A nanobody against the ABC transporter protein HI_0664

The surface this nanobody covers on its target, the probable ABC transporter ATP-binding protein HI_0664, is assembled from several loops, parts of helices and a short stretch of strand. It is chemically mixed, with phenylalanines, histidines and aliphatic side chains lying among arginines and acidic residues.

The target sequence is: MLDILDETPAVEEVDGKPEIAFTGAEAEHVTFAYGSENILSDVSVQIPQNSVVGIVGRSGSGKSTLLKLLMRFWDVQQGNVKISDTPINQINTANLREMESFVTQETHLFHDSIKNNLRIAKLNAFDEEIEAACKKASVHDFIMTLPQGYDTPVGELGDTLSGGERQRLGLARAFLHEAPFLLLDEPTSNLDSLNEAVILKSLHEEREGKTVVLVSHRQSTMRIADTAYSVEHGRMS

The starting nanobody is: QVQLQESGGGLVQPGGSLRLSCAASGSAFIVKLFGWYRQPPGKQREWVATIFENGRTGYADSVKGRFAISRDNAKNTVYLQMNDLKPEDTAVYYCNAYQFDLASWGQGTQVTVSS

Predicted complex (target, then binder):
Amino acid sequence: MLDILDETPAVEEVDGKPEIAFTGAEAEHVTFAYGSENILSDVSVQIPQNSVVGIVGRSGSGKSTLLKLLMRFWDVQQGNVKISDTPINQINTANLREMESFVTQETHLFHDSIKNNLRIAKLNAFDEEIEAACKKASVHDFIMTLPQGYDTPVGELGDTLSGGERQRLGLARAFLHEAPFLLLDEPTSNLDSLNEAVILKSLHEEREGKTVVLVSHRQSTMRIADTAYSVEHGRMS
Amino acid sequence: QVQLQESGGGLVQPGGSLRLSCAASGSAFIVKLFGWYRQPPGKQREWVATIFENGRTGYADSVKGRFAISRDNAKNTVYLQMNDLKPEDTAVYYCNAYQFDLASWGQGTQVTVSS
Repeated sequence: MLDILDETPAVEEVDGKPEIAFTGAEAEHVTFAYGSENILSDVSVQIPQNSVVGIVGRSGSGKSTLLKLLMRFWDVQQGNVKISDTPINQINTANLREMESFVTQETHLFHDSIKNNLRIAKLNAFDEEIEAACKKASVHDFIMTLPQGYDTPVGELGDTLSGGERQRLGLARAFLHEAPFLLLDEPTSNLDSLNEAVILKSLHEEREGKTVVLVSHRQSTMRIADTAYSVEHGRMS
Repeated sequence: QVQLQESGGGLVQPGGSLRLSCAASGSAFIVKLFGWYRQPPGKQREWVATIFENGRTGYADSVKGRFAISRDNAKNTVYLQMNDLKPEDTAVYYCNAYQFDLASWGQGTQVTVSS
């Protein structure tokens, strides 16, 4: 069994740098592989502050990996990943964490109340902040139909909680976190067109002051994007 | 995203104790939430305990007062102290970690309580 402290591919915590504000993101000529086979080859993308950038491509094209690099799950050996014109490995880990919100294809709920499932995004959140985030995500009215409202245990919901409602809870987490940079990985791909429309409407209405990058295999999801890139076989166009 | 490795399982007599550990690797970021789940023979996986980054905990009724969950944030490791073990606690125990809206599961460790 490998000692966790001896794993060399893991990124190391950064501290001691001046704190920075988010002003945009980019990848410059990034080539990346988890092992021996390249997942991204010479990928460049610009994500200007206050814009919505879409990345469309088939499953396995590398689009989710690109988001994970922008969150510094791994460092790249070729090319550059930058946040606010700063190499991502030169930004304090805590500072980076506060600048970014991530929404995945399937929102994972843990065994606790709906309220505490939201508090994972902001542990000291007041109830009114939680409610405001849920209203922005169009899930507050649904929660208020439940027997215990926000105190309802997720386990009691059984099959009552639809995929759309799960995703709106995930979006509410992102709104509660209030990061200036929102990263969305296939946010609507498991949803029908009505639930997709609700999610995209929430993102559109709440875009003021935010920078958004979203990846999807669905062209319909790109309708909220100011700029869209295509990715095929790990290459961008 | 994080890789999880459980340890500490084994065979124990009723009334005995075990301490499970689960180390998270592959991330510099503190895990927001750890959980322990278990799967008894022939049954569905069930929740056991949860611990948040700030130390807040929750427990299933069947283990309250007997099990204690704790974490070491510097090591990104979660523990489950299991006391007064009963035959019905026999299961494969899985740790679970939540970070960046992603959930990860370990491979599981077997706990067997029999006389």

Residues are numbered sequentially along each chain, not by an antibody scheme. Nothing here is measured: the structures are computed, and each change in binding reflects how a structure prediction model scores that mutant's interface.

In the starting model, the binder's CDR3 lies across target Phe73, Phe102, Thr104 and His108 and reaches Arg173. CDR1 stretches from target Val11 and Glu13 to Phe110 and Ile120, where CDR2 joins it, and the binder's framework Trp47 rests against target His111. Each mutant is built on the running best and compared with it.

A28V, in CDR1, gives a predicted gain over the starting design. The binder's Ala28 lies against target Val11 and Glu13, and valine keeps both while also reaching Glu12. Its two extra methyl groups probably let it fit this target loop a little more fully. The mutation is carried forward.

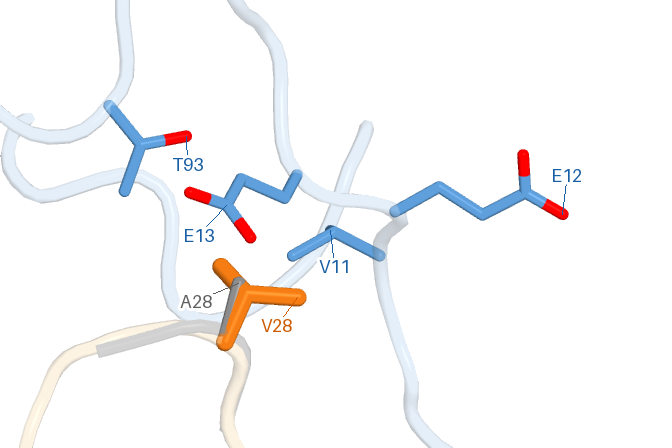
A28V beside target Val11, Glu12 and Glu13, with the old side chain in gray, the new one in orange and target residues in blue. The close-ups each come from a single predicted structure, whose polar contacts are dashed; a bond that most other predictions lack is treated as absent in the text.

With D101N, in CDR3, predicted affinity falls sharply. The binder's Asp101 forms a hydrogen bond with target Thr104 and a salt bridge with target Arg173, whereas the asparagine mutant cannot be placed reliably on the target. Asparagine has nearly the same shape and can still make hydrogen bonds, so the missing negative charge is the likely cause.

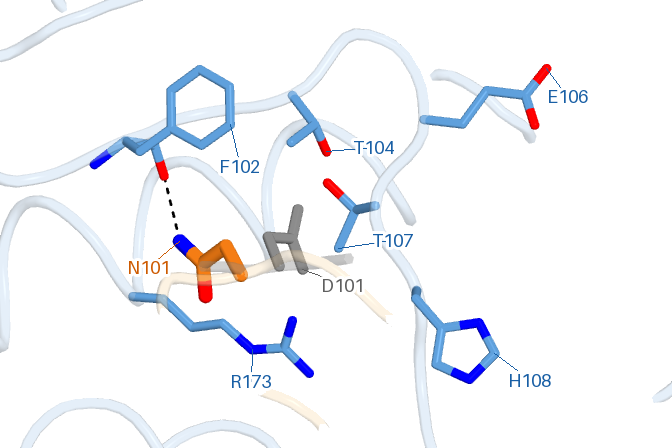
D101N with target Thr104, His108 and Arg173.

F52L, in CDR2, leaves predicted affinity about where it was. The binder's Phe52 sits on a hydrophobic patch made of target Phe110, Ile120 and Leu123, while leucine only grazes Leu123. The contacts do not explain why giving up that packing costs so little, but the aromatic ring appears dispensable. The running best keeps its phenylalanine.

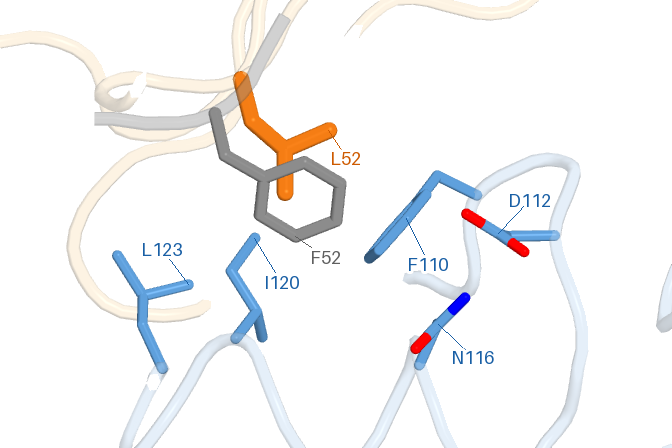
F52L with target Phe110, Ile120 and Leu123.

F52K, at the same position, produces a large predicted loss. In place of a ring resting on target Phe110, Ile120 and Leu123 there is now a charged side chain, and the model finds no convincing arrangement for the complex. Taken with the leucine result, this suggests that the patch tolerates less contact but not a lysine, whose charge would be costly to withdraw from water.

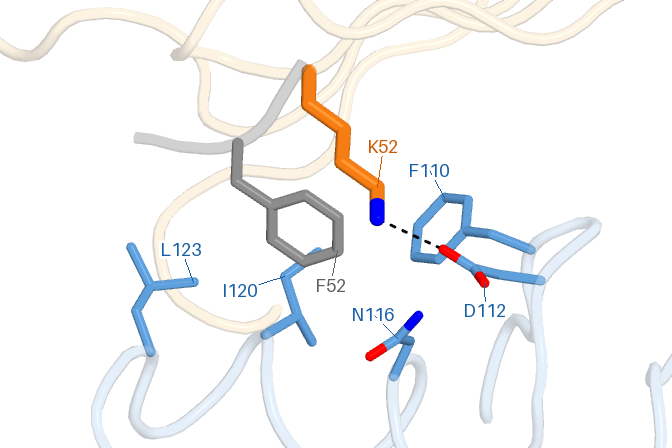
F52K among target Phe110, Asp112, Ile120 and Leu123.

The CDR3 mutant L102H is far inferior by the score. The binder's Leu102 nestles against target Phe73, Phe102 and Thr104; with histidine, the docking is too uncertain for any contacts to be read. A flat, polar imidazole is presumably a poor substitute for a greasy side chain next to two phenylalanines.

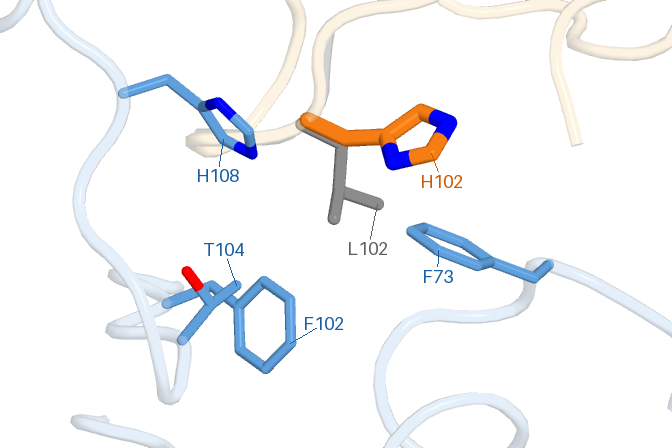
L102H, laid onto the earlier design's pose, with target Phe73, Phe102 and Thr104.

Predicted affinity drops steeply with Y98R, also in CDR3. The binder's Tyr98 does two jobs, lying against target His108 and Ile120 while hydrogen bonding to target Arg173. The arginine mutant has no dependable binding geometry. It plausibly fails on both fronts, removing the ring and bringing a positive charge toward another arginine.

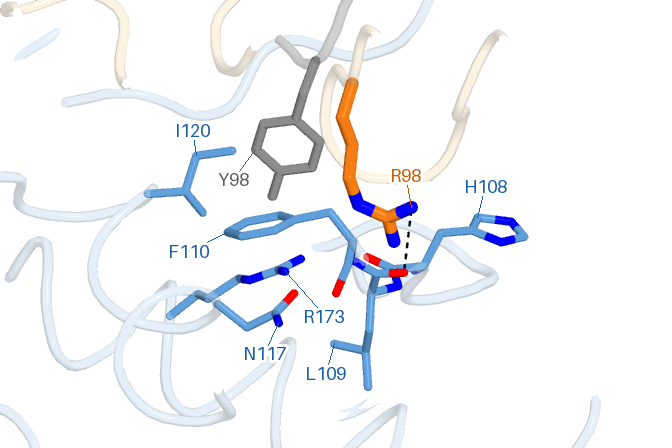
Y98R with target His108, Phe110, Ile120 and Arg173.

F100Y, in CDR3, comes out about level by the score. In the running best, the binder's Phe100 contacts target Phe73 and Phe102. Tyrosine keeps these, adds target Met71 and Arg97, and hydrogen bonds to the Arg97 backbone. Elsewhere, binder Phe29 gains target Phe73 while binder Phe52 loses target Ile120. The new contacts may simply be offset by that loss and by the cost of desolvating a hydroxyl. The mutation is not kept.

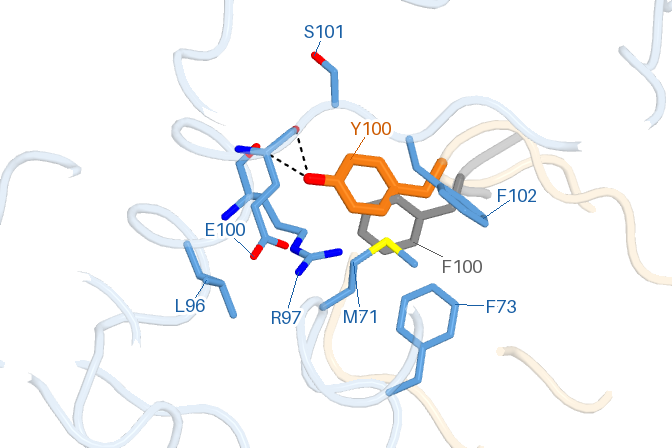
F100Y with target Met71, Phe73, Arg97 and Phe102.

D101Q, in CDR3, brings a large predicted loss. The aspartate's links to target Thr104 and Arg173 give way to a complex that the model cannot settle with any certainty. Two neutral amides of different length now fare alike, which strengthens the inference that the carboxylate is what matters here.

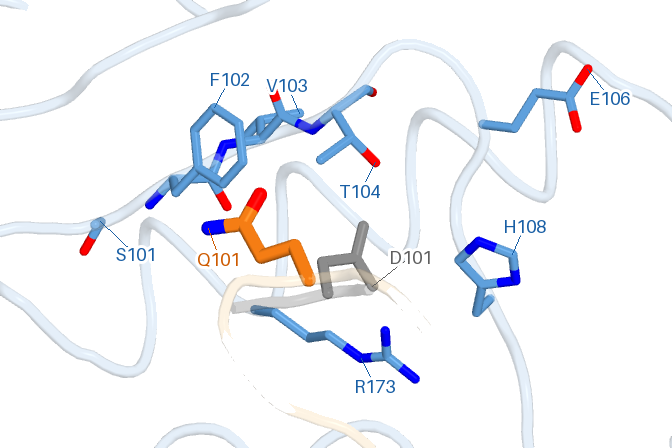
D101Q, laid onto the earlier design's pose, with target Phe102, Thr104 and Arg173.

F29W, in CDR1, makes no appreciable difference to predicted affinity. The binder's Phe29 touches target Thr93, Leu96 and Arg97. Tryptophan leaves Thr93, keeps the other two, extends to target Met71, Phe73 and Glu100, and hydrogen bonds to the Met71 backbone. Meanwhile binder Glu53 trades its salt bridge with target Arg97 for contact with target Leu123, which may cancel whatever the larger ring gains. Phe29 stays.

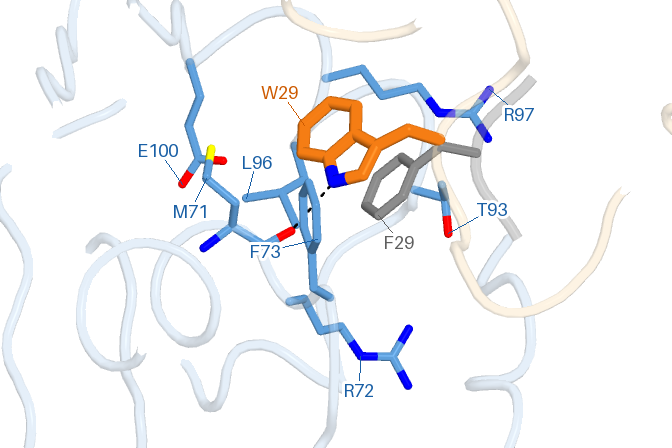
F29W with target Met71, Phe73, Thr93, Leu96, Arg97 and Glu100.

F100G, in CDR3, sends predicted affinity far down. Glycine removes the ring that the binder sets against target Phe73 and Phe102, and no trustworthy complex emerges. Since tyrosine is tolerated here, the lost aromatic packing is the likely reason, though glycine may also loosen the loop.

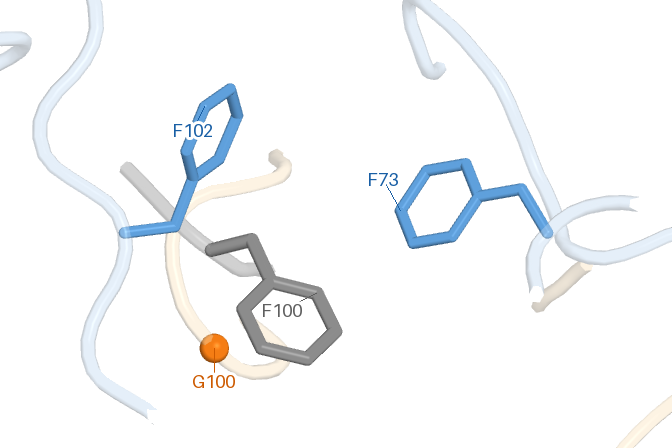
F100G with target Phe73 and Phe102.

V28H, in CDR1, is far inferior by the score. Locally it looks harmless: histidine retains the valine's contacts with target Val11, Glu12 and Glu13 and adds hydrogen bonds to the backbone of the first two. Over in CDR2, however, binder Phe52 loses target Ile120, and binder Glu53 loses its salt bridge with target Arg97. Accommodating the bulkier ring may shift the binder as a whole, though each of those losses also occurs separately in a tolerated mutant. Valine remains.

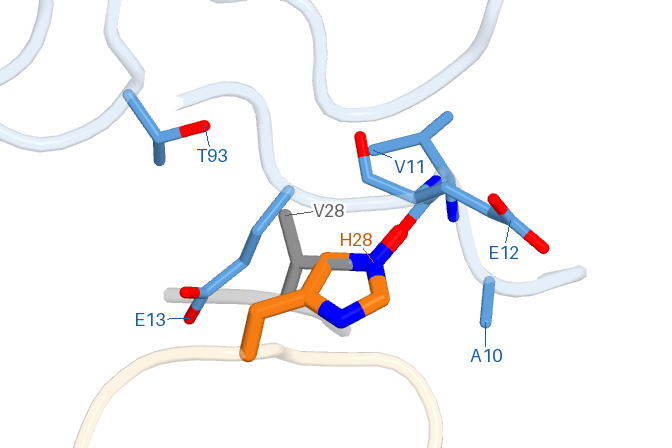
V28H with target Val11, Glu12 and Glu13.

With E53Q, in CDR2, predicted affinity falls. The binder's Glu53 pairs with target Arg97, whereas glutamine forms no salt bridge and merely brushes target Leu123. The two side chains are almost the same size, so the charge is probably what helps, and the glutamate is retained.

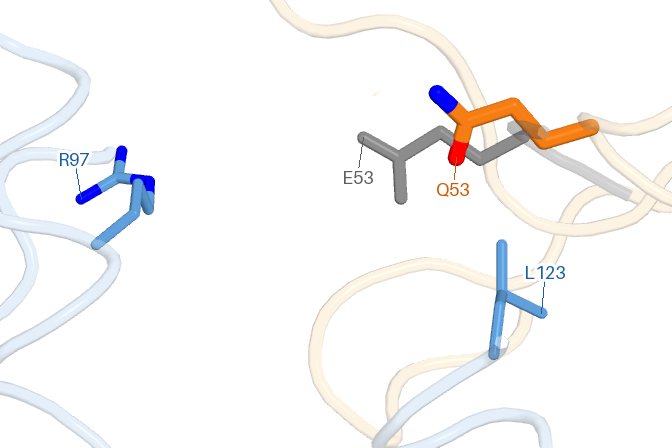
E53Q with target Arg97 and Leu123.

L33A, in CDR1, is superior by the score. The binder's Leu33 contacts target Phe110 and Ile120, and alanine reaches only Phe110. The larger changes are elsewhere: binder Val28 lets go of target Val11, Glu12 and Glu13, while the binder's N-terminal Gln1 gains a hydrogen bond to target Lys68, a backbone-to-backbone hydrogen bond with Phe73 and contact with Trp74. The smaller side chain may allow the nanobody to settle at a slightly different angle. This mutant becomes the running best.

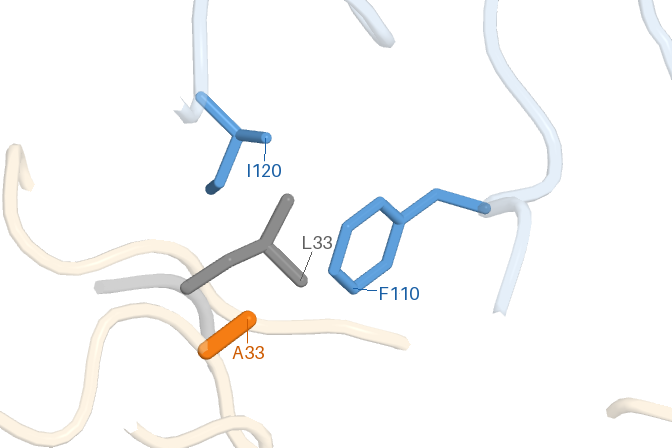
L33A with target Phe110 and Ile120.

L102Q, in CDR3, gives a predicted loss. In the running best, the binder's Leu102 leans on target Phe73; glutamine lies against target Phe102 and Thr104 instead. Binder Gln1 loses its backbone bond to Phe73, and although binder Val28 returns to target Glu12 and Glu13, its neighbours Ser27 and Phe29 come away from that loop. As with histidine, a polar side chain seems ill suited to this aromatic spot, and leucine stays.

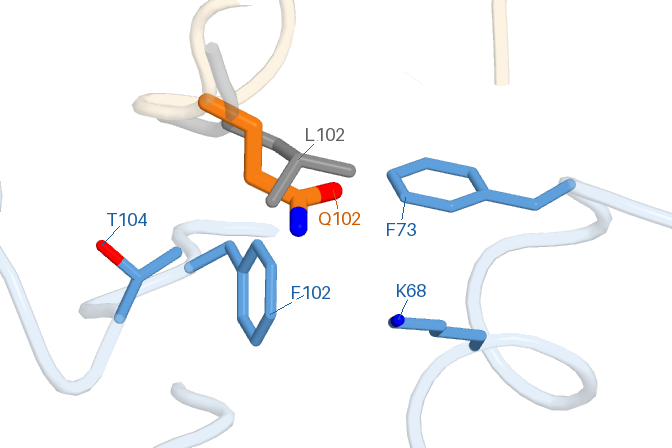
L102Q with target Phe73, Phe102 and Thr104.

R56Q, in CDR2, lowers predicted affinity greatly. The binder's Arg56 makes a salt bridge with target Asp112, and the shorter, neutral glutamine finds no lasting partner. Binder Gln1 also loses its hold on target Lys68 and Phe73, as Val28 regains the loop around target Val11. The salt bridge may therefore help to orient the whole nanobody as well as attract it. Arginine is kept.

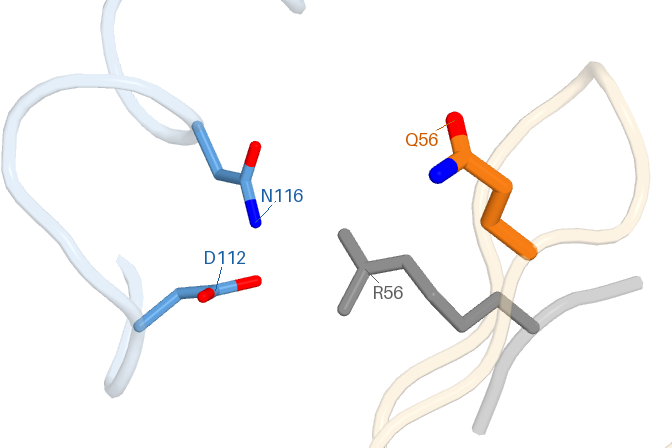
R56Q with target Asp112 and Asn116.

With I30S, in CDR1, predicted affinity rises. The binder's Ile30 lies against target Arg97, which serine scarcely reaches, but nearby binder Lys32 gains a hydrogen bond to the backbone of target Ile120. A small polar residue may free CDR1 to make that bond, and may be a more comfortable neighbour for the arginine. The mutation is carried forward.

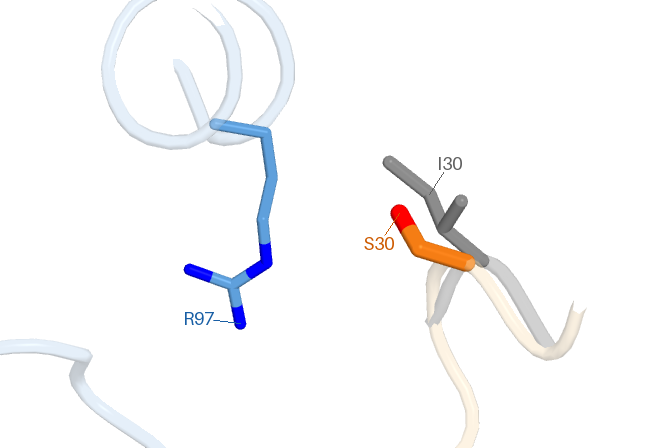
I30S with target Arg97.

The best design overall combines A28V, L33A and I30S. It is far superior to the starting nanobody by the score, and its interface is predicted with confidence.

Its sequence is: QVQLQESGGGLVQPGGSLRLSCAASGSVFSVKAFGWYRQPPGKQREWVATIFENGRTGYADSVKGRFAISRDNAKNTVYLQMNDLKPEDTAVYYCNAYQFDLASWGQGTQVTVSS

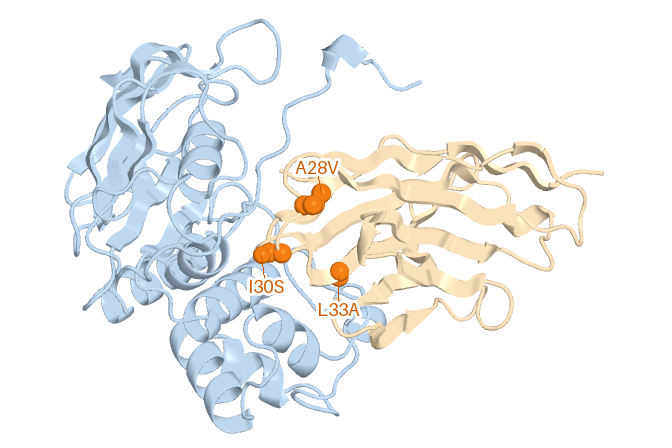
The final complex, with the target in pale blue, the binder in pale orange and the side chains of A28V, I30S and L33A as orange spheres.

Against this target, the predictions favor a binder anchored by CDR3. They call for tyrosine at binder position 98, against target His108, Ile120 and Arg173, and for an aromatic ring at 100 and a hydrophobic side chain at 102, both beside target Phe73 and Phe102. Aspartate is favored at binder position 101, although it was tested only while it paired with target Arg173, a salt bridge absent from the final model. In CDR2 they favor a hydrophobic residue at 52, near target Phe110 and Ile120, and arginine at 56, opposite target Asp112. Glutamate is preferred at 53, though its pairing with target Arg97 is likewise seen only in earlier models.

The predicted gains all come from modest side chains in CDR1: valine at 28, serine at 30 and alanine at 33, the last accompanied by new contacts from the binder's N-terminus. The changes to avoid in the binder are neutralizing 53, 56 or 101, putting a positive charge at 52 or 98, making 102 polar, stripping the ring from 100 and placing histidine at 28. Extra contacts alone, as with tryptophan at 29 or tyrosine at 100, do not ensure higher predicted affinity.